A binder to this site had to cover greasy helical side chains while accommodating the charged and polar groups beside them, which are costly to strip of water without a new partner. The target was a bacterial protein of the Activator of Hsp90 ATPase 1 family, possibly a single domain of it, and the binder was a nanobody.

Target sequence: MKKSVITATLKTDIKKVWEVVTNNNEYEWRSDLSKIDVSADGNSFMEYTKDNFTTEFNITLKKPYERYEFDMTNKNMKGHWIGVFTPVNNGTKIEFTEEVSVNNPLMNLFAGLYIKKQQLVYIADLRKKLDEI

Starting nanobody: QVQLVESGGGLVRTGGSLRLSCAASGSHMFWLITKWYRQAPGLQREWIATIVLNGIIIYASSVEGRFTGSRENEETVYLYLNNLEPEDTAVYYCEVIGFLSYNRYWGQGTQVTVSS

Computed backbone of the complex, before any changes:
């Protein structure tokens, strides 16, 4: 199991940040995805990469403006994601944690690098969506 | 749709240098492995270099000391070809392997021609 934590301070208020991060029906701001399919009950969603690779996500906790968690599974990995949101002066502090287990032992050596790079892309996309960069 | 593009080939005299690039278009990709191959007319495709996500680079003995790989960023890898010889004339290809999907992508290649 590889774990990576990214922290950022955003200039946008916590309600807006929460809405962007948790609205799986609006995903064009995500540079790594072509589509998200949300389940009828809203408790799971499927992400598609631009080369059509799929990952299934199941929401395990949703505490508005505070904490968001889900599990993720695809044919090559499984993991858990935790988002913590904290109001600060002039914005929002976020702390996103991702834990991943890859089913190939050699690939697991690089999982930490992959997660960190993925987190950096996500934060950059989020800042663009929020008009902060 | 993800597309892989090699570029930087051309005609060069013996002893010259070129910089090849391998880049994805249309998407932000995280490559685990980038491999460089070349194929001269009538010959089998030859592996020449492997560049791993963490910056480790392994060369075939035929090009060691003359070719240098580098990783520029998440979407671009370079191969510097130095002290080129006519025997280096070939179409040069990159192959990339994505970390998460393990999908393999190939470009159409870039021609390198080394004149005497």
């Amino acid at each position: 199991m590889k774990k990576s934590v990214i922290t950022a301070t955003l200039k946008t208020d916590i309600k807006k940040v929460w809405e962007v991060v948790t609205n799986n029906n609006e995903y064009e701001w995500r540079s790594d995805l072509s589509k998200i399919d949300v389940s009828a009950d809203g408790n799971s969603f499927m992400e598609y990469t631009k080369d059509n690779f799929t990952t299934e996500f199941n929401i395990t906790l949703k505490k508005p403006y505070e904490r968001y968690e889900f599990d993720m599974t695809n044919k090559n990995m499984k993991g858990h994601w935790i988002g913590v949101f904290t109001p600060v002066n002039n914005g929002t502090k976020i702390e996103f944690t991702e834990e991943v287990s890859v089913n190939n032992p050699l690939m697991n050596l690089f999982a930490g690098l992959y997660i960190k790079k993925q987190q950096l892309v996500y934060i950059a996309d989020l800042r663009k969506k929020l008009d902060e960069i | 749709q993800v597309q892989l593009v090699e570029s930087g080939g051309g005609l060069v005299r013996t002893g010259g240098s070129l910089r090849l690039s391998c880049a994805a278009s249309g998407s932000h990709m995280f490559w685990l492995i980038t491999k460089w191959y070349r194929q001269a007319p009538g010959l089998q495709r030859e592996w020449i270099a492997t560049i791993v996500l963490n910056g480790i680079i392994i060369y075939a003995s035929s090009v060691e000391g003359r070719f240098t790989g580098s990783r520029e960023n998440e979407e671009t890898v370079y191969l510097y070809l130095n002290n080129l010889e006519p025997e280096d004339t070939a179409v040069y290809y990159c192959e990339v392997i994505g970390f998460l999907s393990y999908n393999r992508y190939w470009g159409q290649g870039t021609q390198v021609t080394v004149s005497s």

All structures and effects here came from computational prediction, and none was measured. Residues were numbered sequentially along each chain, not by an antibody scheme. Each mutant was made from, and compared with, the best design so far, called the parent sequence.

The first mutant had proline in place of Leu53, proline in place of Leu100 and arginine in place of Asn103, which seemed to enhance predicted affinity. Both prolines kept the leucines' contacts: position 53, in CDR2, with target Phe110, and position 100, in CDR3, with target Phe53, Asn76, Met77 and Tyr114. Asn103 had only grazed target Asp51, whereas arginine formed a salt bridge with it and a hydrogen bond to its backbone. That pairing was a plausible, though not isolated, source of the gain. All three mutations were carried forward.

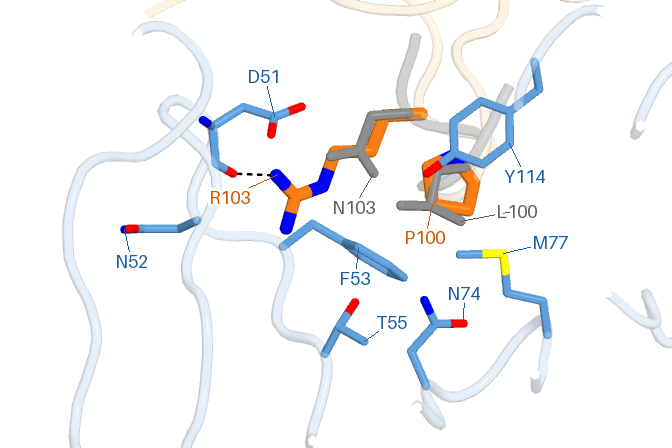
Proline in place of Leu100 and arginine in place of Asn103, with old side chains gray, new ones orange, and target residues, including Asp51, Phe53 and Tyr114, blue. Throughout, dashed lines are the polar contacts of just the one model drawn; a bond that most other predictions lack is treated as absent in the text.

With arginine in place of Gly26, tyrosine in place of Phe30 and tyrosine in place of Phe99, predicted affinity was severely compromised. No reliable bound arrangement emerged. In the parent sequence, Phe30 of CDR1 lay against target Leu113, Tyr114 and Lys117, and Phe99 of CDR3 against target Met77, Val102 and Tyr114. Added hydroxyls may have been hard to bury there.

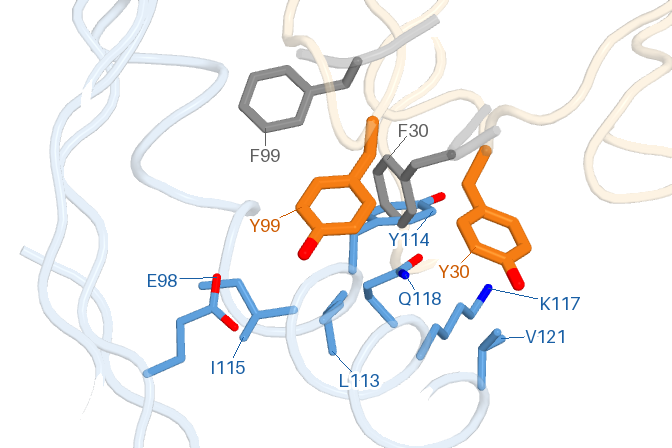
Tyrosine in place of both Phe30 and Phe99, near target Leu113, Tyr114 and Lys117.

For the mutant with asparagine in place of Phe30 and tyrosine in place of Asn54, modelled binding deteriorated sharply. The nanobody could not be placed with confidence, so losing the ring at 30 could not be separated from adding bulk at 54, beside target Phe110.

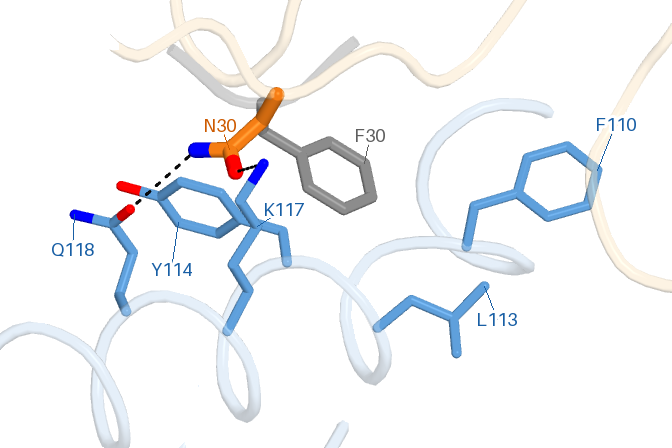
Asparagine in place of Phe30, near target Leu113, Tyr114 and Lys117.

Leucine in place of Pro53 and glutamate in place of Tyr105 seemed to diminish predicted affinity. Leucine touched target Leu113 instead of Phe110, and position 105, in CDR3, lost its hydrogen bond to target Asp51. A carboxylate was presumably a poor partner for another carboxylate.

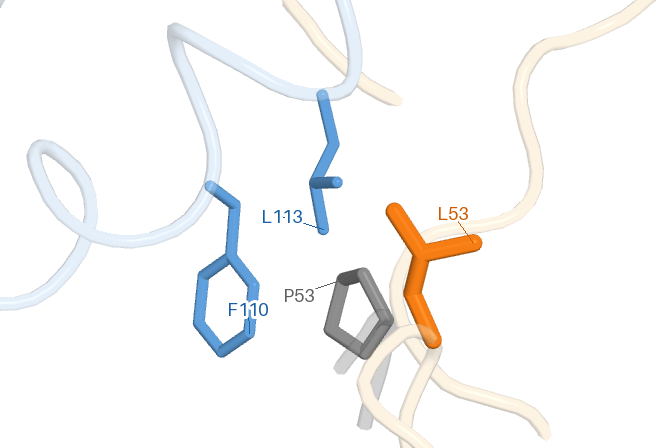
Leucine in place of Pro53, beside target Phe110 and Leu113.

With proline in place of Gly26, tyrosine in place of His28 and histidine in place of Asn54, computed affinity was essentially unaltered. Tyr28 reached target Val121 but gave up a hydrogen bond to target Ser31, His54 added target Leu113, and Pro26 made no lasting contact. Gains and losses may have cancelled, and the parent sequence stayed.

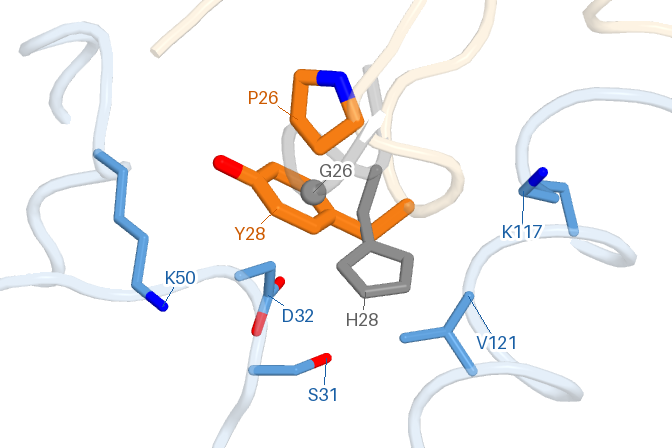
Tyrosine in place of His28 and proline in place of Gly26, near target Ser31, Asp32, Lys50 and Val121.

For leucine in place of Pro53 with valine in place of Ser101, binding was predicted to deteriorate greatly. No dependable complex was found. Ser101 had rested on target Phe53, where a branched side chain may have fitted badly. Leucine at 53 had allowed a complex before, which cast more suspicion on the valine.

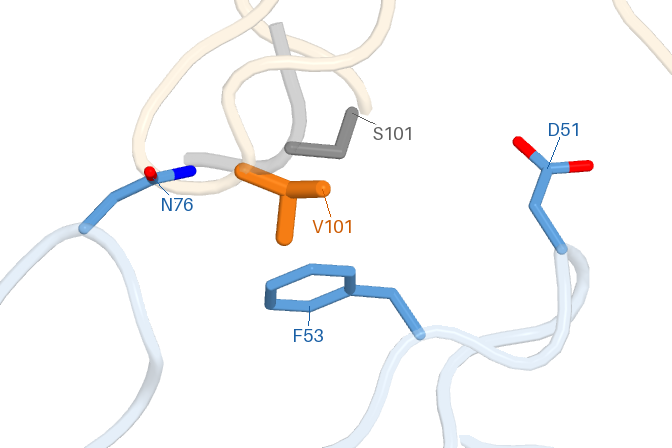
Valine in place of Ser101, near target Asp51, Phe53 and Asn76.

Phenylalanine in place of Leu32, glycine in place of Val52 and threonine in place of Ile97 appeared to lower modelled affinity. Positions 32 and 52 both lost target Phe110, while 97 had no stable contact before or after. Uncovering that hydrophobic ring was a likely cost.

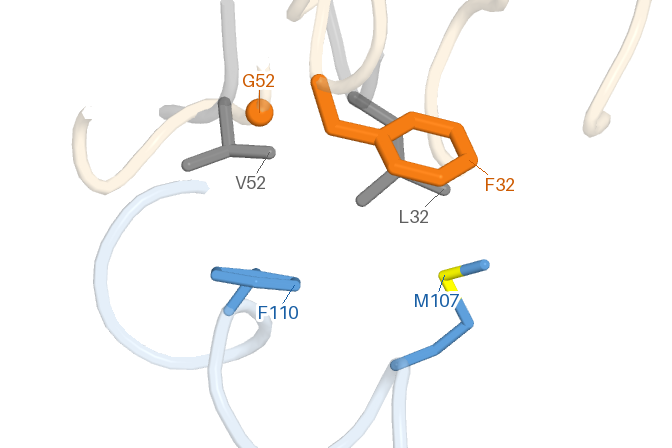
Phenylalanine in place of Leu32 and glycine in place of Val52, beside target Met107 and Phe110.

With valine in place of Pro53 and arginine in place of Tyr105, expected affinity was compromised. Valine still met target Phe110, and arginine formed a salt bridge with target Asp51, but binder Pro100 lost target Met77 and Tyr114. The new charge pair apparently did not make up for disturbed packing.

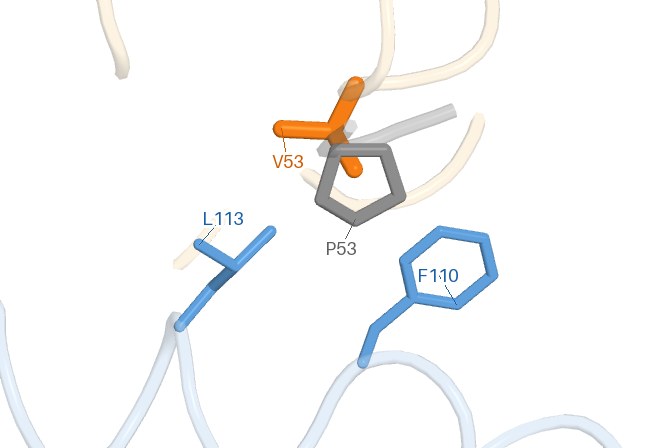
Valine in place of Pro53, beside target Phe110 and Leu113.

For serine in place of Tyr105 alone, predicted binding deteriorated. The hydrogen bond to target Asp51 disappeared. Serine also carries a hydroxyl, so tyrosine's advantage probably lay in holding that group far enough from the backbone.

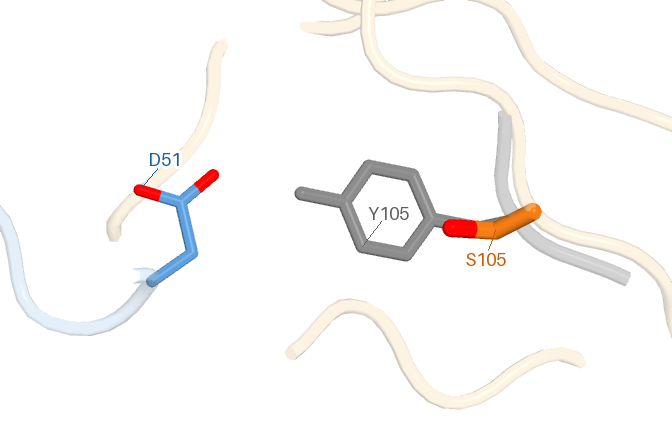
Serine in place of Tyr105, with target Asp51.

Phenylalanine in place of Tyr102 and glutamine in place of Arg103 seemed to diminish computed affinity drastically. The binding geometry became uncertain. Tyr102 had touched target Asn76 and Met107, and neutral glutamine could not reproduce the salt bridge to target Asp51, but neither mutation was tested alone.

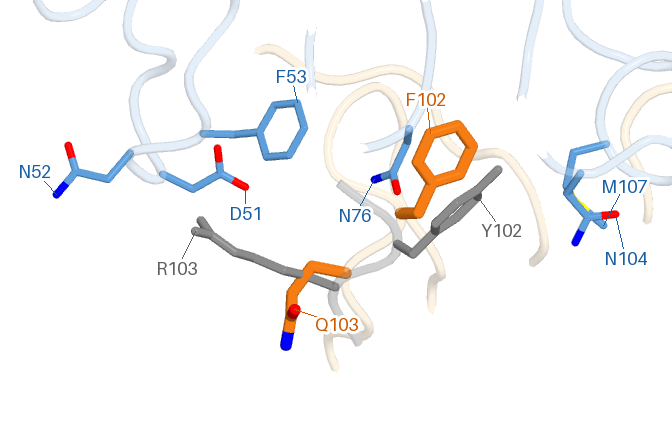
Phenylalanine in place of Tyr102 and glutamine in place of Arg103, overlaid on the parent's pose near target Asp51, Asn76 and Met107.

With leucine in place of Phe30 and serine in place of Phe99, predicted affinity was badly compromised. No trustworthy complex remained to inspect. Both rings had leaned on target Tyr114, and replacing them together, one with a small polar group, perhaps removed too much hydrophobic surface.

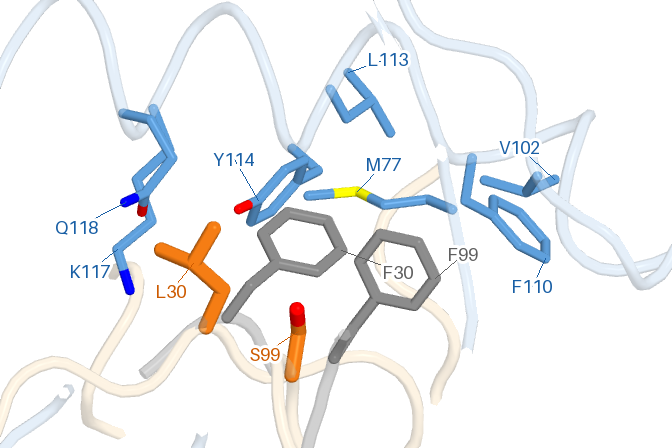
Leucine in place of Phe30 and serine in place of Phe99, overlaid on the parent's pose near target Met77, Val102 and Tyr114.

For aspartate in place of Phe30, tryptophan in place of Phe99 and valine in place of Pro100, modelled binding persisted about unchanged. Aspartate formed a salt bridge with target Lys117, tryptophan covered target Met107, Ala111 and Tyr114, and position 100 lost target Met77 and Tyr114. A ring at 30 was thus dispensable in this combination, possibly because the new contacts compensated. These mutations were not kept.

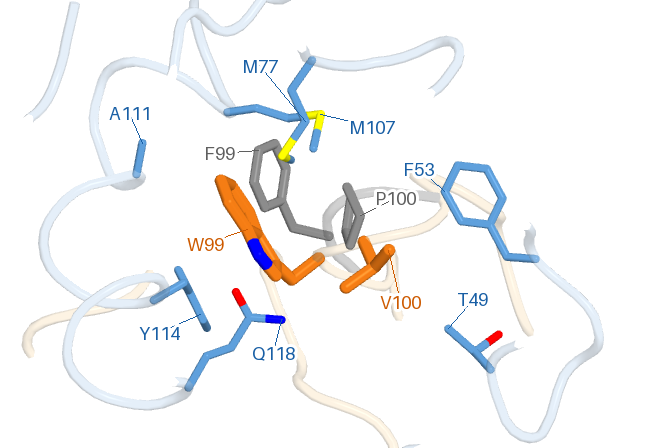
Valine in place of Pro100 and tryptophan in place of Phe99, near target Phe53, Met107 and Tyr114.

Phenylalanine in place of Met29 and leucine in place of Ile33, both in CDR1, seemed to enhance predicted affinity. Position 29 kept its backbone hydrogen bond to target Lys117, while Leu33 reached target Leu106, where isoleucine had made no lasting contact. Framework Glu74 also paired with target Lys117, although it had done so in poorer mutants too. Wider hydrophobic coverage may have helped, and both mutations entered the parent sequence.

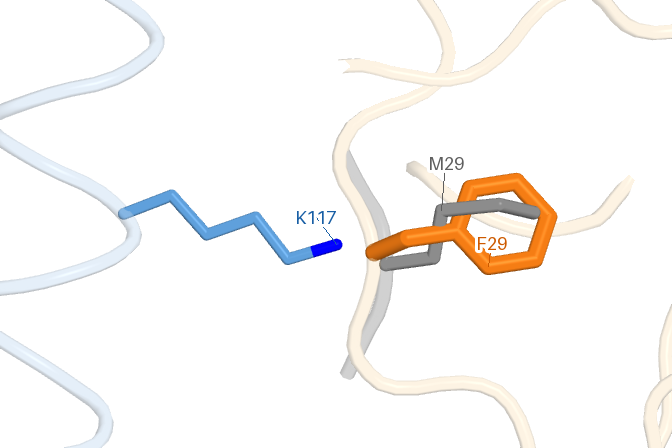
Phenylalanine in place of Met29, with target Lys117.

With leucine in place of Phe99, computed affinity was improved. Leucine kept target Met107 and Tyr114 but released Met77 and Val102. Meanwhile, binder Leu32 gained target Leu106 and Phe110, and binder Ser101 gained a backbone hydrogen bond to target Asn76. A smaller, still hydrophobic side chain may have let the neighboring residues settle. This mutation was retained.

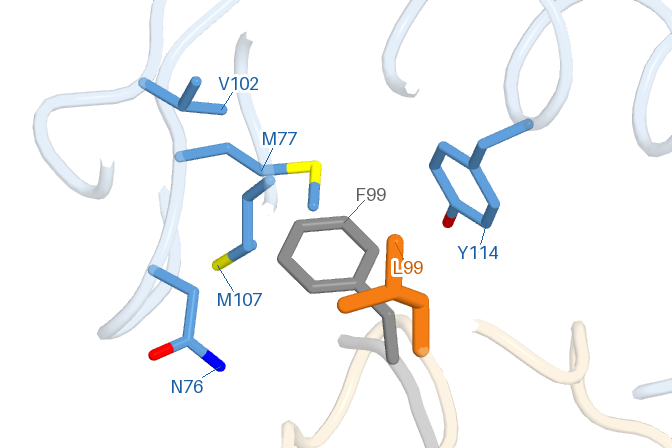
Leucine in place of Phe99, near target Met77, Val102, Met107 and Tyr114.

For isoleucine in place of His28 and glycine in place of Tyr102, binding was predicted to improve. Position 28 lost target Asp32, and position 102 gave up a hydrogen bond to target Asn104 and most of its contact with Met107. Those losses did not explain the gain, but binder Phe29 now lay against target Asp32 and Tyr114 and recovered a backbone hydrogen bond to Lys117, suggesting an indirect benefit. Both mutations were kept.

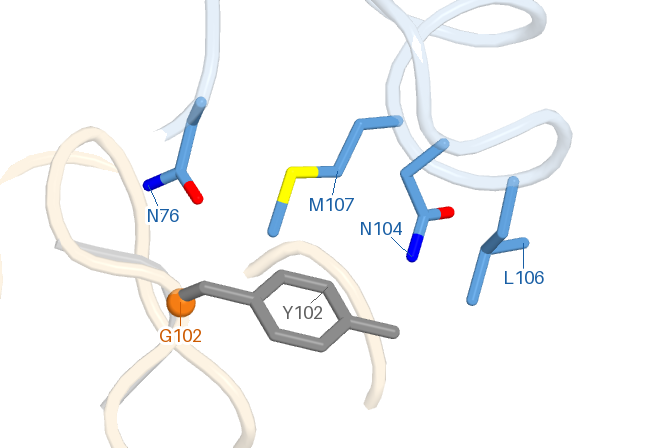
Glycine in place of Tyr102, near target Asn76, Asn104 and Met107.

That mutant was the best overall, with a confidently modelled interface and far better predicted binding than the starting nanobody.

Final sequence: QVQLVESGGGLVRTGGSLRLSCAASGSIFFWLLTKWYRQAPGLQREWIATIVPNGIIIYASSVEGRFTGSRENEETVYLYLNNLEPEDTAVYYCEVIGLPSGRRYWGQGTQVTVSS

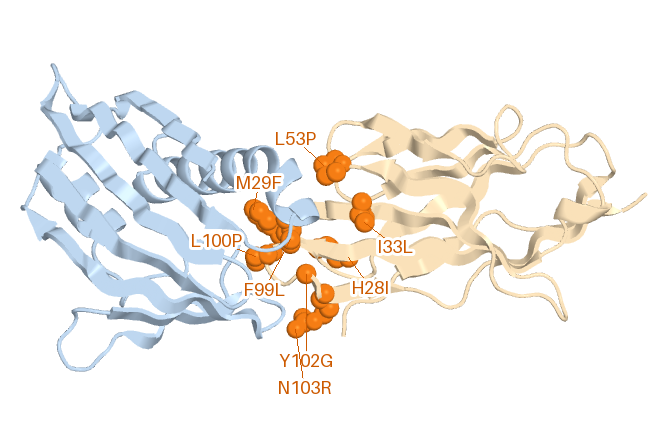
The whole final complex, with the target pale blue, the binder pale orange and side chains that differ from the start as orange spheres.

The predictions favored hydrophobic cover for the target's helical surface. Binder Phe29 and Phe30 lay around target Tyr114, binder Leu32 and Leu33 met target Leu106, and binder Val52, Pro53 and Asn54 gathered on target Phe110. At binder position 99, leucine was preferred to phenylalanine. Polar contacts completed the interface: backbone hydrogen bonds from binder Pro100 and Ser101 to target Asn76, an acidic binder Glu74 opposite target Lys117, and long hydrogen-bond donors, binder Arg103 and Tyr105, at target Asp51. Binder positions 28 and 102 did not need their rings.

The predictions disfavored replacing binder Tyr105, most clearly with serine. Less certainly, because the mutations came in groups, they argued against uncovering target Phe110 and, on the binder, against a hydroxyl at 99, valine at 101 or loss of the positive charge at 103.